# Substitutions in a nanobody modelled against a LexA DNA-binding domain protein

The nanobody covered a surface formed by two short helices, the loop between them and a more distant loop. This surface belonged to a LexA repressor DNA-binding domain-containing protein from an unclassified Microbacterium, and the sequence used may be just one domain of it.

Target sequence: MTARARNTDPSTSHEAAAVAESSVAASQRAVLDILHEALMPLTDEEIVGYLRGQFSPSRVRTARGELQAQGLVEYAGTVKPPGKRTSCRTWIAKADVA

Starting nanobody: QVQLQESGGGLVQAGGSLRLSCAASGRTFSILLMGWYRQAPGKERELVATILRSGAANYADSVRGRFTIARDNAKNTVYLQMNSLNPEDTAVYYCNAAERNEYYGPPYEYWGQGTQVTVSS

Backbone model:
């Protein structure tokens, strides 16, 4: 008689991992869509504002950094927004290569 | 090449409402973002709200839930519905529009002359 070790519930762990990956992918797509629609440099604060209620500010900033690491978003210089004391970095979606 | 004309300002009692309009004319097809800023006496100009062509909107925390920005792309017009006004909302309100820079540089920005909103206590 061969005894099998009990497996952890893979559907629960797999479901949690799939939800987490889906949320990360969804946030990255949302950030990229905002940048493609705007077609101009945006600060992280602006991107956060357009996505308020969909993703946390922390998730949005992280997604922007992830997209930058993937080569889909790039640094586009700084601006000093009205009423701000210091300059803020801006970001653009990279143009498609023909 | 784009001109912005605000209207709808005036005097209103606290708790009241106003609706601002800003009509864009000229080469408006390339306008991507429109919005409202305000400047109270002795203060720096600050963001109130901006809106993309899709209707995605961004609001300052001080006005969220009380102000609503809306955009009519067919009329090249942006609106600001201001509800539950208080004296701290007293300011000159400026319309802003951003035009696409084809080379992914800083956008070309346009500003209206401003419209006064005064909220009496």
């Amino acid at each position: 008689m061969t005894a099998r070790a009990r497996n952890t519930d893979p559907s629960t762990s797999h479901e949690a991992a799939a939800v987490a990956e889906s949320s990360v992918a969804a946030s990255q797509r949302a950030v990229l869509d905002i940048l493609h629609e705007a077609l101009m440099p945006l600060t992280d604060e602006e991107i956060v504002g357009y996505l308020r209620g969909q993703f946390s500010p922390s998730r949005v900033r992280t997604a922007r950094g992830e997209l930058q690491a993937q080569g889909l978003v790039e640094y586009a210089g700084t601006v000093k927004p009205p009423g701000k004391r210091t300059s803020c970095r801006t970001w653009i979606a990279k143009a498609d290569v023909a | 090449q784009v001109q912005l004309q605000e209207s709808g300002g005036g005097l209103v009692q606290a708790g009241g409402s106003l609706r601002l309009s800003c009509a864009a004319s000229g080469r408006t097809f390339s306008i991507l973002l429109m919005g409202w800023y305000r400047q109270a006496p002795g203060k720096e100009r600050e963001l109130v709200a901006t809106i993309l062509r899709s209707g995605a909107a961004n609001y300052a925390d001080s006005v969220r839930g009380r102000f609503t920005i809306a955009r009519d792309n067919a009329k090249n017009t942006v609106y600001l519905q201001m509800n539950s006004l208080n004296p701290e909302d007293t300011a000159v309100y400026y319309c802003n529009a951003a035009e696409r820079n084809e080379y992914y540089g800083p956008p070309y920005e346009y500003w209206g002359q401003g419209t006064q909103v005064t909220v009496s206590s």

All structures and effects on binding described here were computed rather than measured. Numbering runs sequentially along each chain and follows no antibody scheme.

At the start, the binder's CDR2 lay against the helical target residues E37, G49 and Y50, while CDR1 and CDR3 shared the target loop of L39, M40 and P41. The framework reached target R52, P82 and G83. Each variant was made from, and compared with, the best design so far, called the working design.

## L33Y and S54K

With L33Y in CDR1 and S54K in CDR2 installed, the nanobody was predicted to be a superior binder. Tyrosine rested on target M40, as leucine had. Lysine exchanged serine's side-chain hydrogen bond to target E37 for packing against that residue, and kept the backbone hydrogen bond. Binder G55 also bonded to E37 through its backbone, although binder A98 and R100 loosened from the target loop. This variant could not apportion the credit, and both substitutions entered the working design.

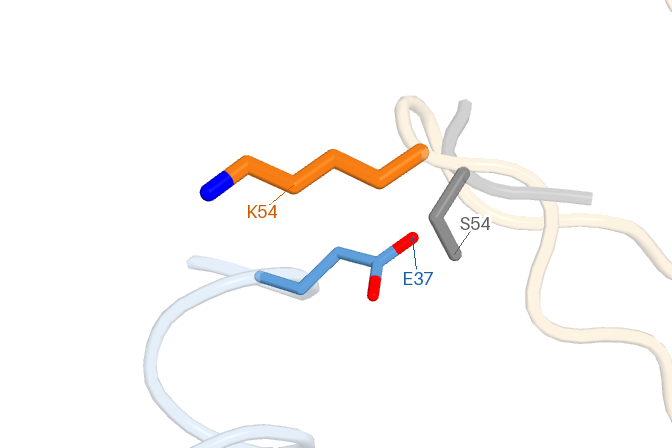
S54K beside target E37, with the old side chain in gray, the new one in orange and the target in blue. Only one of the repeated predictions is pictured each time, with dashes for its possible hydrogen bonds; some don't hold up in repeat predictions, and the text doesn't count them.

## K54S

Taken on its own, K54S appeared to strongly disfavor predicted binding. Serine recovered its hydrogen bond to target E37, but the packing there and the bond from binder G55 were lost. Binder L32 also came away from target M40. The longer side chain probably seated CDR2 better, and lysine was retained.

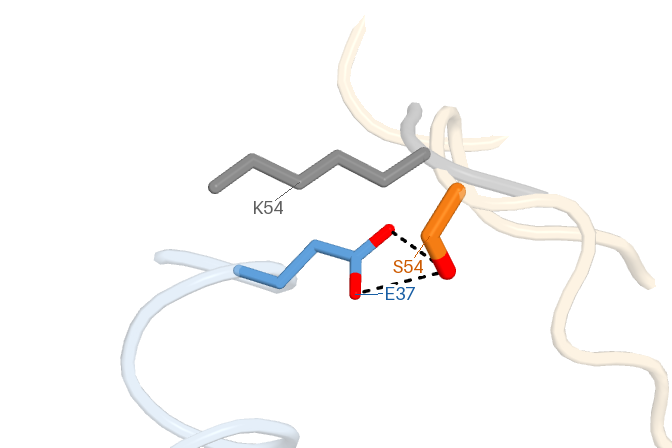
K54S beside target E37.

## A98W

A98W in CDR3 was a large predicted loss for binding. Alanine had only grazed target M40, and with tryptophan the binder could not be placed reliably. There may have been no room for an indole ring.

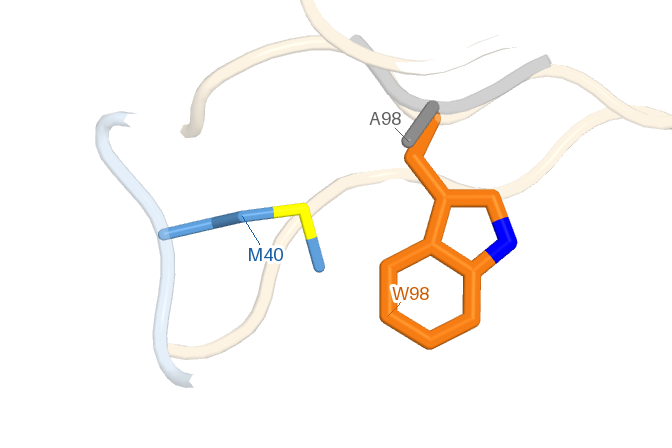
A98W near target M40, overlaid on the earlier pose.

## N58R and R100L

Incorporating N58R in CDR2 and R100L in CDR3 was expected to reduce affinity sharply. Binder N58 had lain against target G49 and Y50, while binder R100 had brushed target L39. No dependable complex emerged, and neither substitution could be singled out.

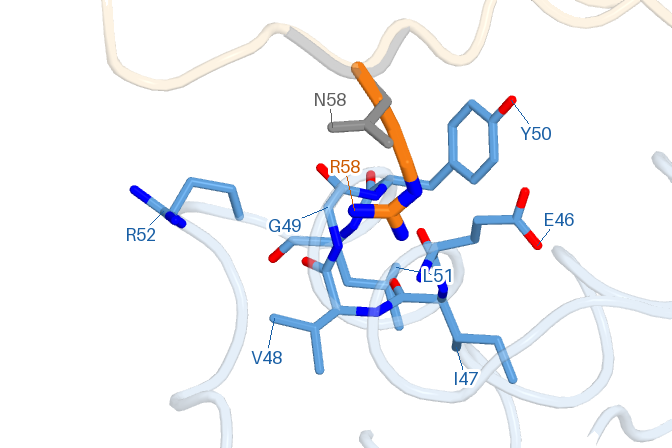
N58R near target G49, Y50 and R52, overlaid on the earlier pose.

## R53F and Y104W

With R53F in CDR2 and Y104W in CDR3 installed, the model indicated a far inferior binder. Binder R53 had hydrogen-bonded to target E37 through both backbone and side chain, whereas binder Y104 had made no consistent contact. Phenylalanine cannot supply the side-chain bond, but the variant's position was uncertain and either change might have been responsible.

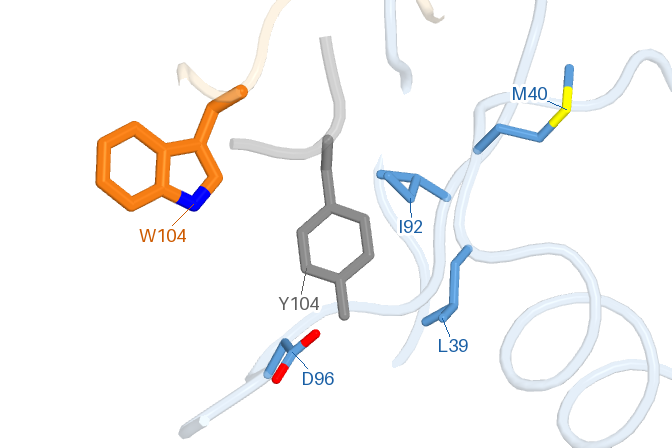
Y104W near target L39, M40 and I92, overlaid on the earlier pose.

## K54S and A56T

Taken together, K54S and A56T in CDR2 appeared to strongly disfavor modelled binding. Alanine had lightly touched target I34, E37 and Y50; threonine instead hydrogen-bonded to target D33 as the binder shifted. Serine again bonded to E37 without packing on it, and binder L52 and G55 lost their contacts there. Since K54S alone had been costly, threonine's share remained unclear.

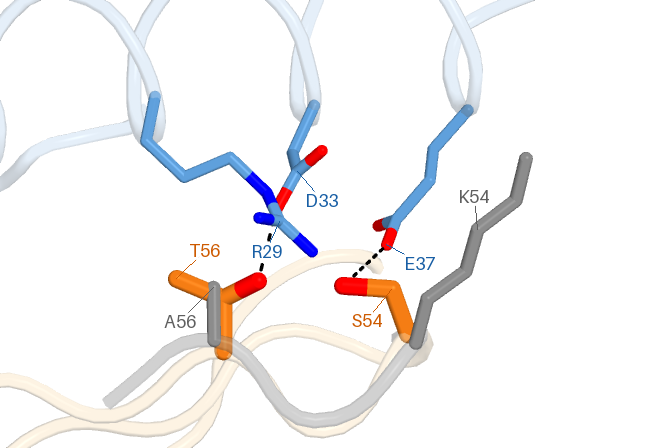
A56T and K54S near target D33 and E37, with the old binder overlaid on the new pose.

## N58D

N58D was a predicted loss for binding. Aspartate lay against target G49 and Y50 just as asparagine had, but the salt bridge between binder D61 and target R52 disappeared. A negative charge may have been poorly suited to this uncharged patch.

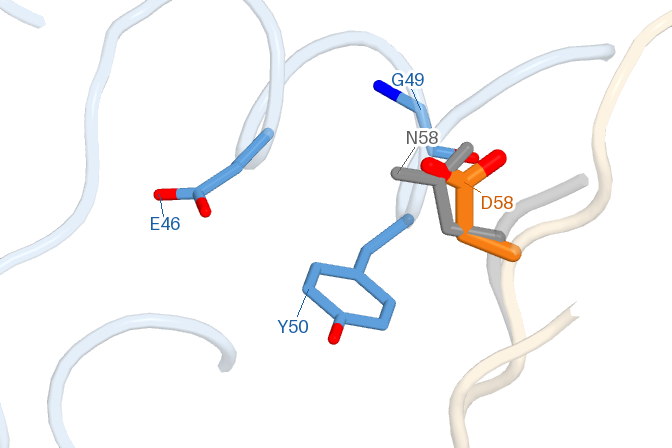
N58D beside target E46, G49 and Y50.

## Y104H and P107L

Incorporating Y104H and P107L in CDR3 was expected to leave affinity essentially unaltered. Histidine grazed target A95 where tyrosine had made no steady contact, and leucine took over proline's nonpolar contact with target M40. Binder R100 gained a hydrogen bond to the backbone of target L39, and binder Y103 met A95. These additions brought no clear advantage, and the pair was not kept.

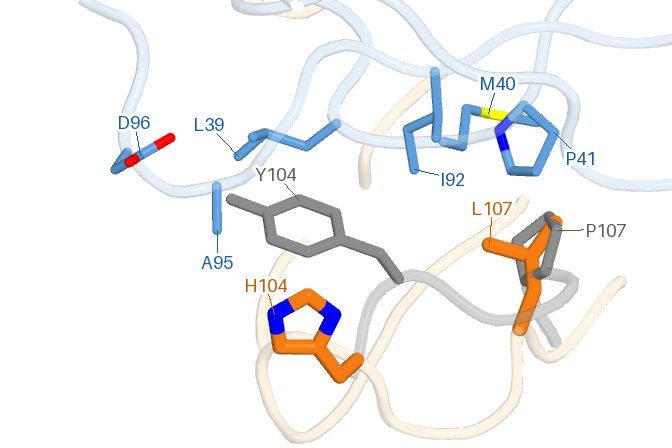
Y104H and P107L near target M40, P41 and A95.

## L32F

With L32F installed in CDR1, the nanobody was predicted to be a much inferior binder. Leucine had spanned target L39 and M40, but phenylalanine rested only on L39, and binder D61 lost its salt bridge to target R52. A branched aliphatic side chain seemed to fit this loop better than a flat ring.

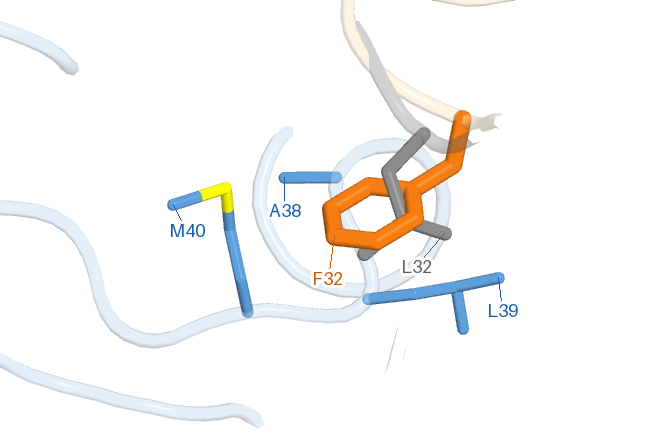
L32F beside target A38, L39 and M40.

## L52Y and R53Y

Taken together, L52Y and R53Y in CDR2 appeared to strongly disfavor computed binding. Binder L52 had nestled among target E37, A38 and Y50, next to the hydrogen bonds from binder R53 to E37. The variant had no reliable placement. Added bulk or lost bonding could have been the cause.

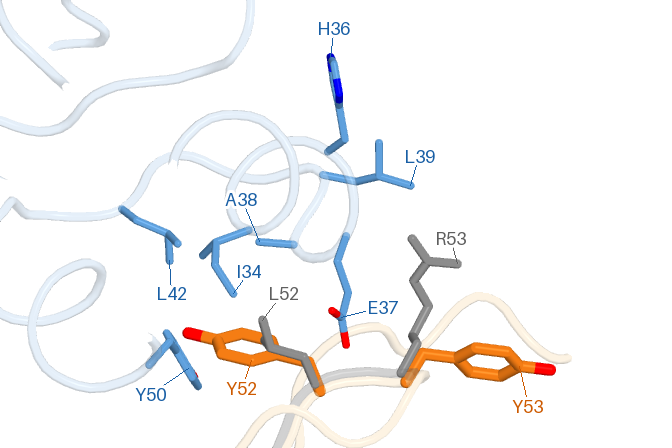
L52Y and R53Y near target E37, A38 and Y50, overlaid on the earlier pose.

## K54L

K54L was roughly binding-neutral in the prediction. Leucine preserved both the backbone hydrogen bond and the packing against target E37. Lysine's advantage over serine therefore probably came from its hydrocarbon stretch rather than its charge. The working design kept lysine.

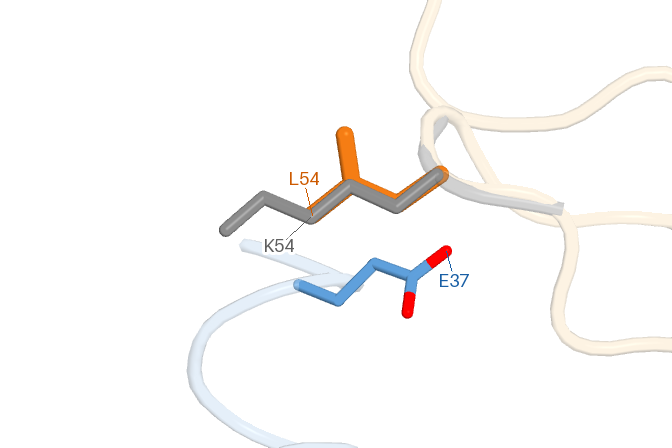
K54L beside target E37.

## R53H

Incorporating R53H was expected to reduce affinity greatly. Arginine's hydrogen bonds to target E37 gave way to a glancing contact, and the binder shifted. Histidine was probably too short to reach the target backbone as arginine had.

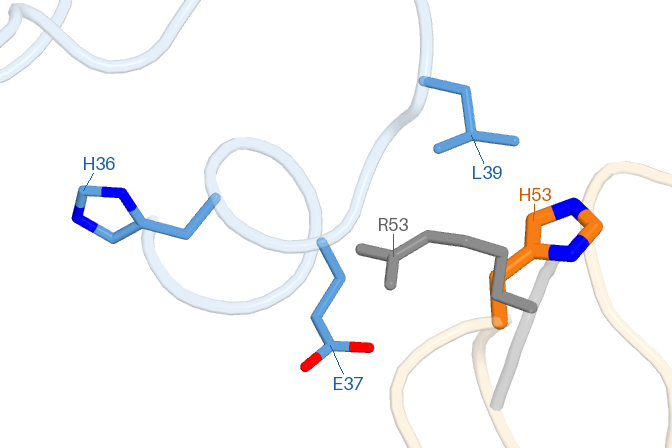
R53H near target H36, E37 and L39.

## N58G

With N58G installed, the model indicated a far inferior binder. Glycine scarcely reached target G49 and Y50, and new packing of binder T50 against Y50 did not compensate. Together with N58D, this suggested that the site preferred a neutral side chain large enough to cover it.

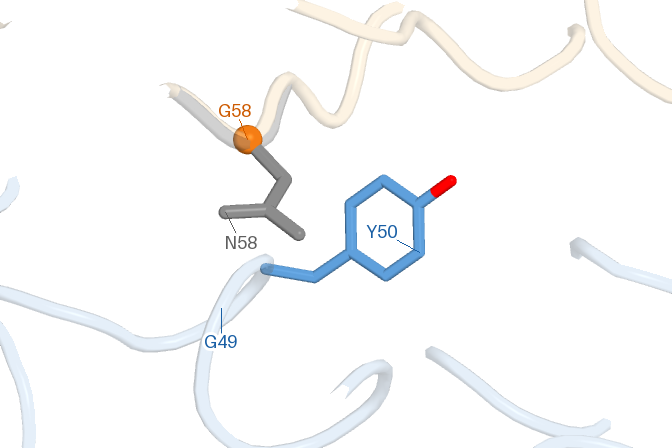
N58G near target G49 and Y50, with the old binder overlaid on the new pose.

## Y33L

Taken on its own, Y33L appeared to favor predicted binding. Both side chains rested on target M40, but with leucine, binder A98 regained its packing there and binder A56 settled against target Y50. The smaller residue may have let its neighbors approach more closely. The earlier gain was thus attributable to S54K, and leucine returned to the working design.

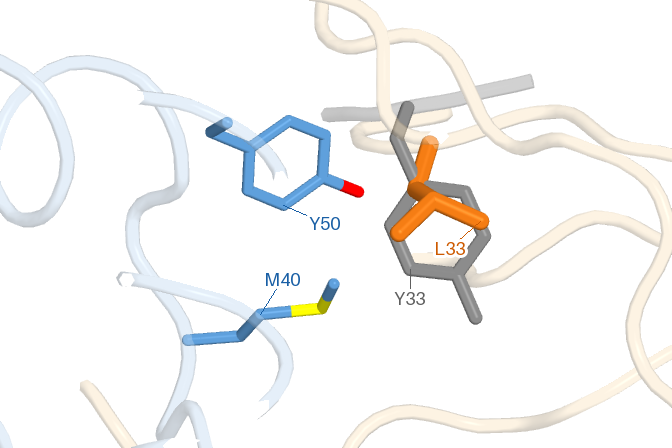
Y33L with target M40 and Y50.

## G105A

G105A in CDR3 was a predicted gain for binding. Like glycine, alanine hardly touched target P41, so direct contact did not explain the result. Elsewhere, binder Y103 packed against target L39 and I92, and binder A56 traded its contact with target Y50 for a backbone hydrogen bond to target E37. Alanine may have restricted the loop to a favorable shape. The substitution joined the working design.

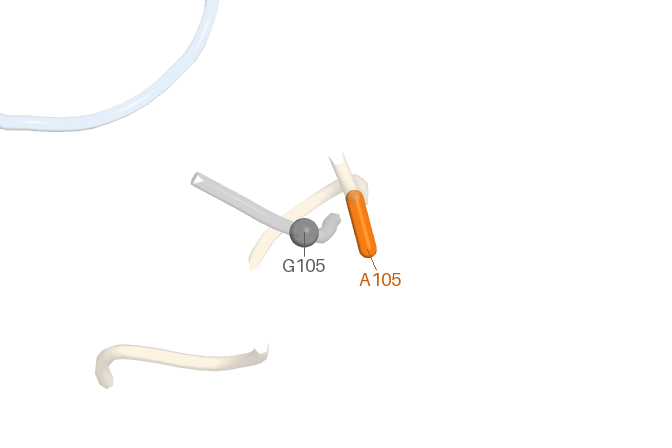
G105A, with no target residue close enough to be drawn.

## R100Y

Incorporating R100Y was expected to reduce affinity sharply. Arginine had only brushed target L39, yet the tyrosine variant yielded no trustworthy complex. So slight a contact did not account for the loss, which might instead have reflected a change in CDR3 shape.

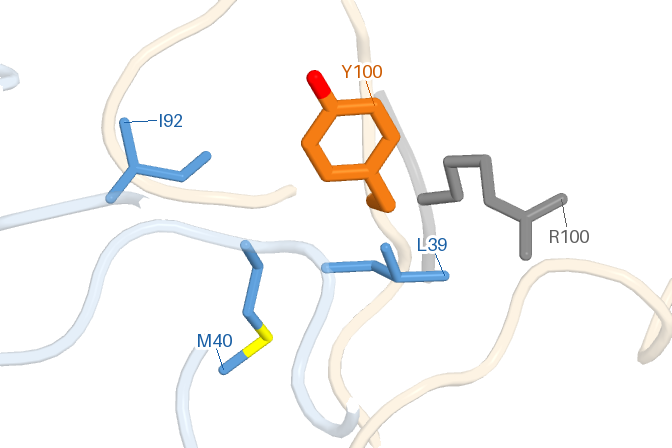
R100Y near target L39, M40 and I92, overlaid on the earlier pose.

## L52V and R53Y

With L52V and R53Y installed, the nanobody was predicted to be a far inferior binder, and it adopted a different pose. Valine kept leucine's contact with target E37 but not those with target A38 and Y50. Tyrosine bonded to E37 through its own backbone, without arginine's side-chain bond. The two effects could not be separated.

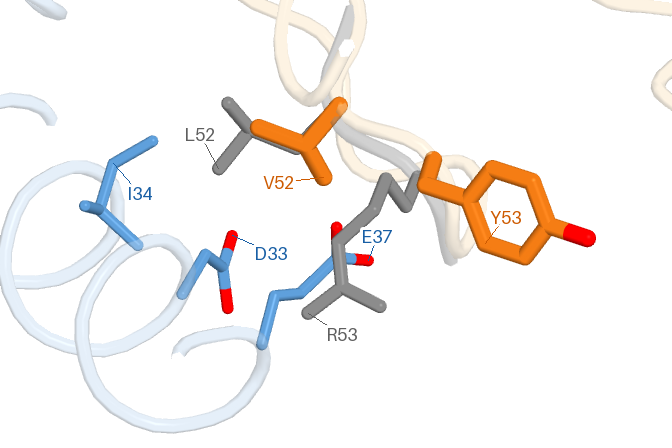
L52V and R53Y near target D33, I34 and E37, with the old binder overlaid on the new pose.

## The best design and what the target wanted

The best design differed from the start only by S54K and G105A. It was predicted to bind far better, with a confidently modelled interface.

Final nanobody: QVQLQESGGGLVQAGGSLRLSCAASGRTFSILLMGWYRQAPGKERELVATILRKGAANYADSVRGRFTIARDNAKNTVYLQMNSLNPEDTAVYYCNAAERNEYYAPPYEYWGQGTQVTVSS

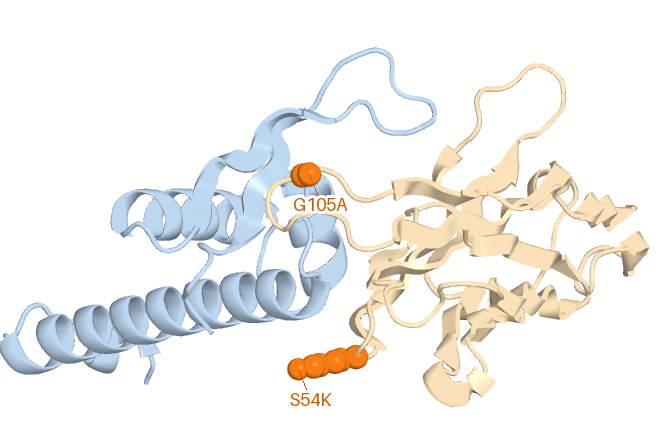
The final complex, with the target in pale blue, the binder in pale orange and the substituted side chains as orange spheres.

The predictions favored a CDR2 gathered around target E37, held by backbone hydrogen bonds from binder residues 54 to 56 and by the long side chain of binder R53. Position 54 needed enough hydrocarbon to pack, which lysine or leucine supplied. Binder L52, T50 and the neutral N58 covered the area around target Y50.

On target L39 and M40, the models preferred compact nonpolar residues: leucines at binder positions 32 and 33 and alanine at 98. Binder P107 also lay on M40. In the best design, with alanine at 105, binder Y103 and Y104 extended the interface to target I92 and A95, and Y104 hydrogen-bonded to target E74. Framework salt bridges joined binder D61 to target R52 and binder E44 to target R85, while binder Y37 and W111 rested on target P82.

The predictions argued against aromatic residues at binder positions 32, 33, 98 and 100, serine at 54, and aspartate or glycine at 58. Every variant that replaced binder R53 fared much worse, although only histidine was tested alone.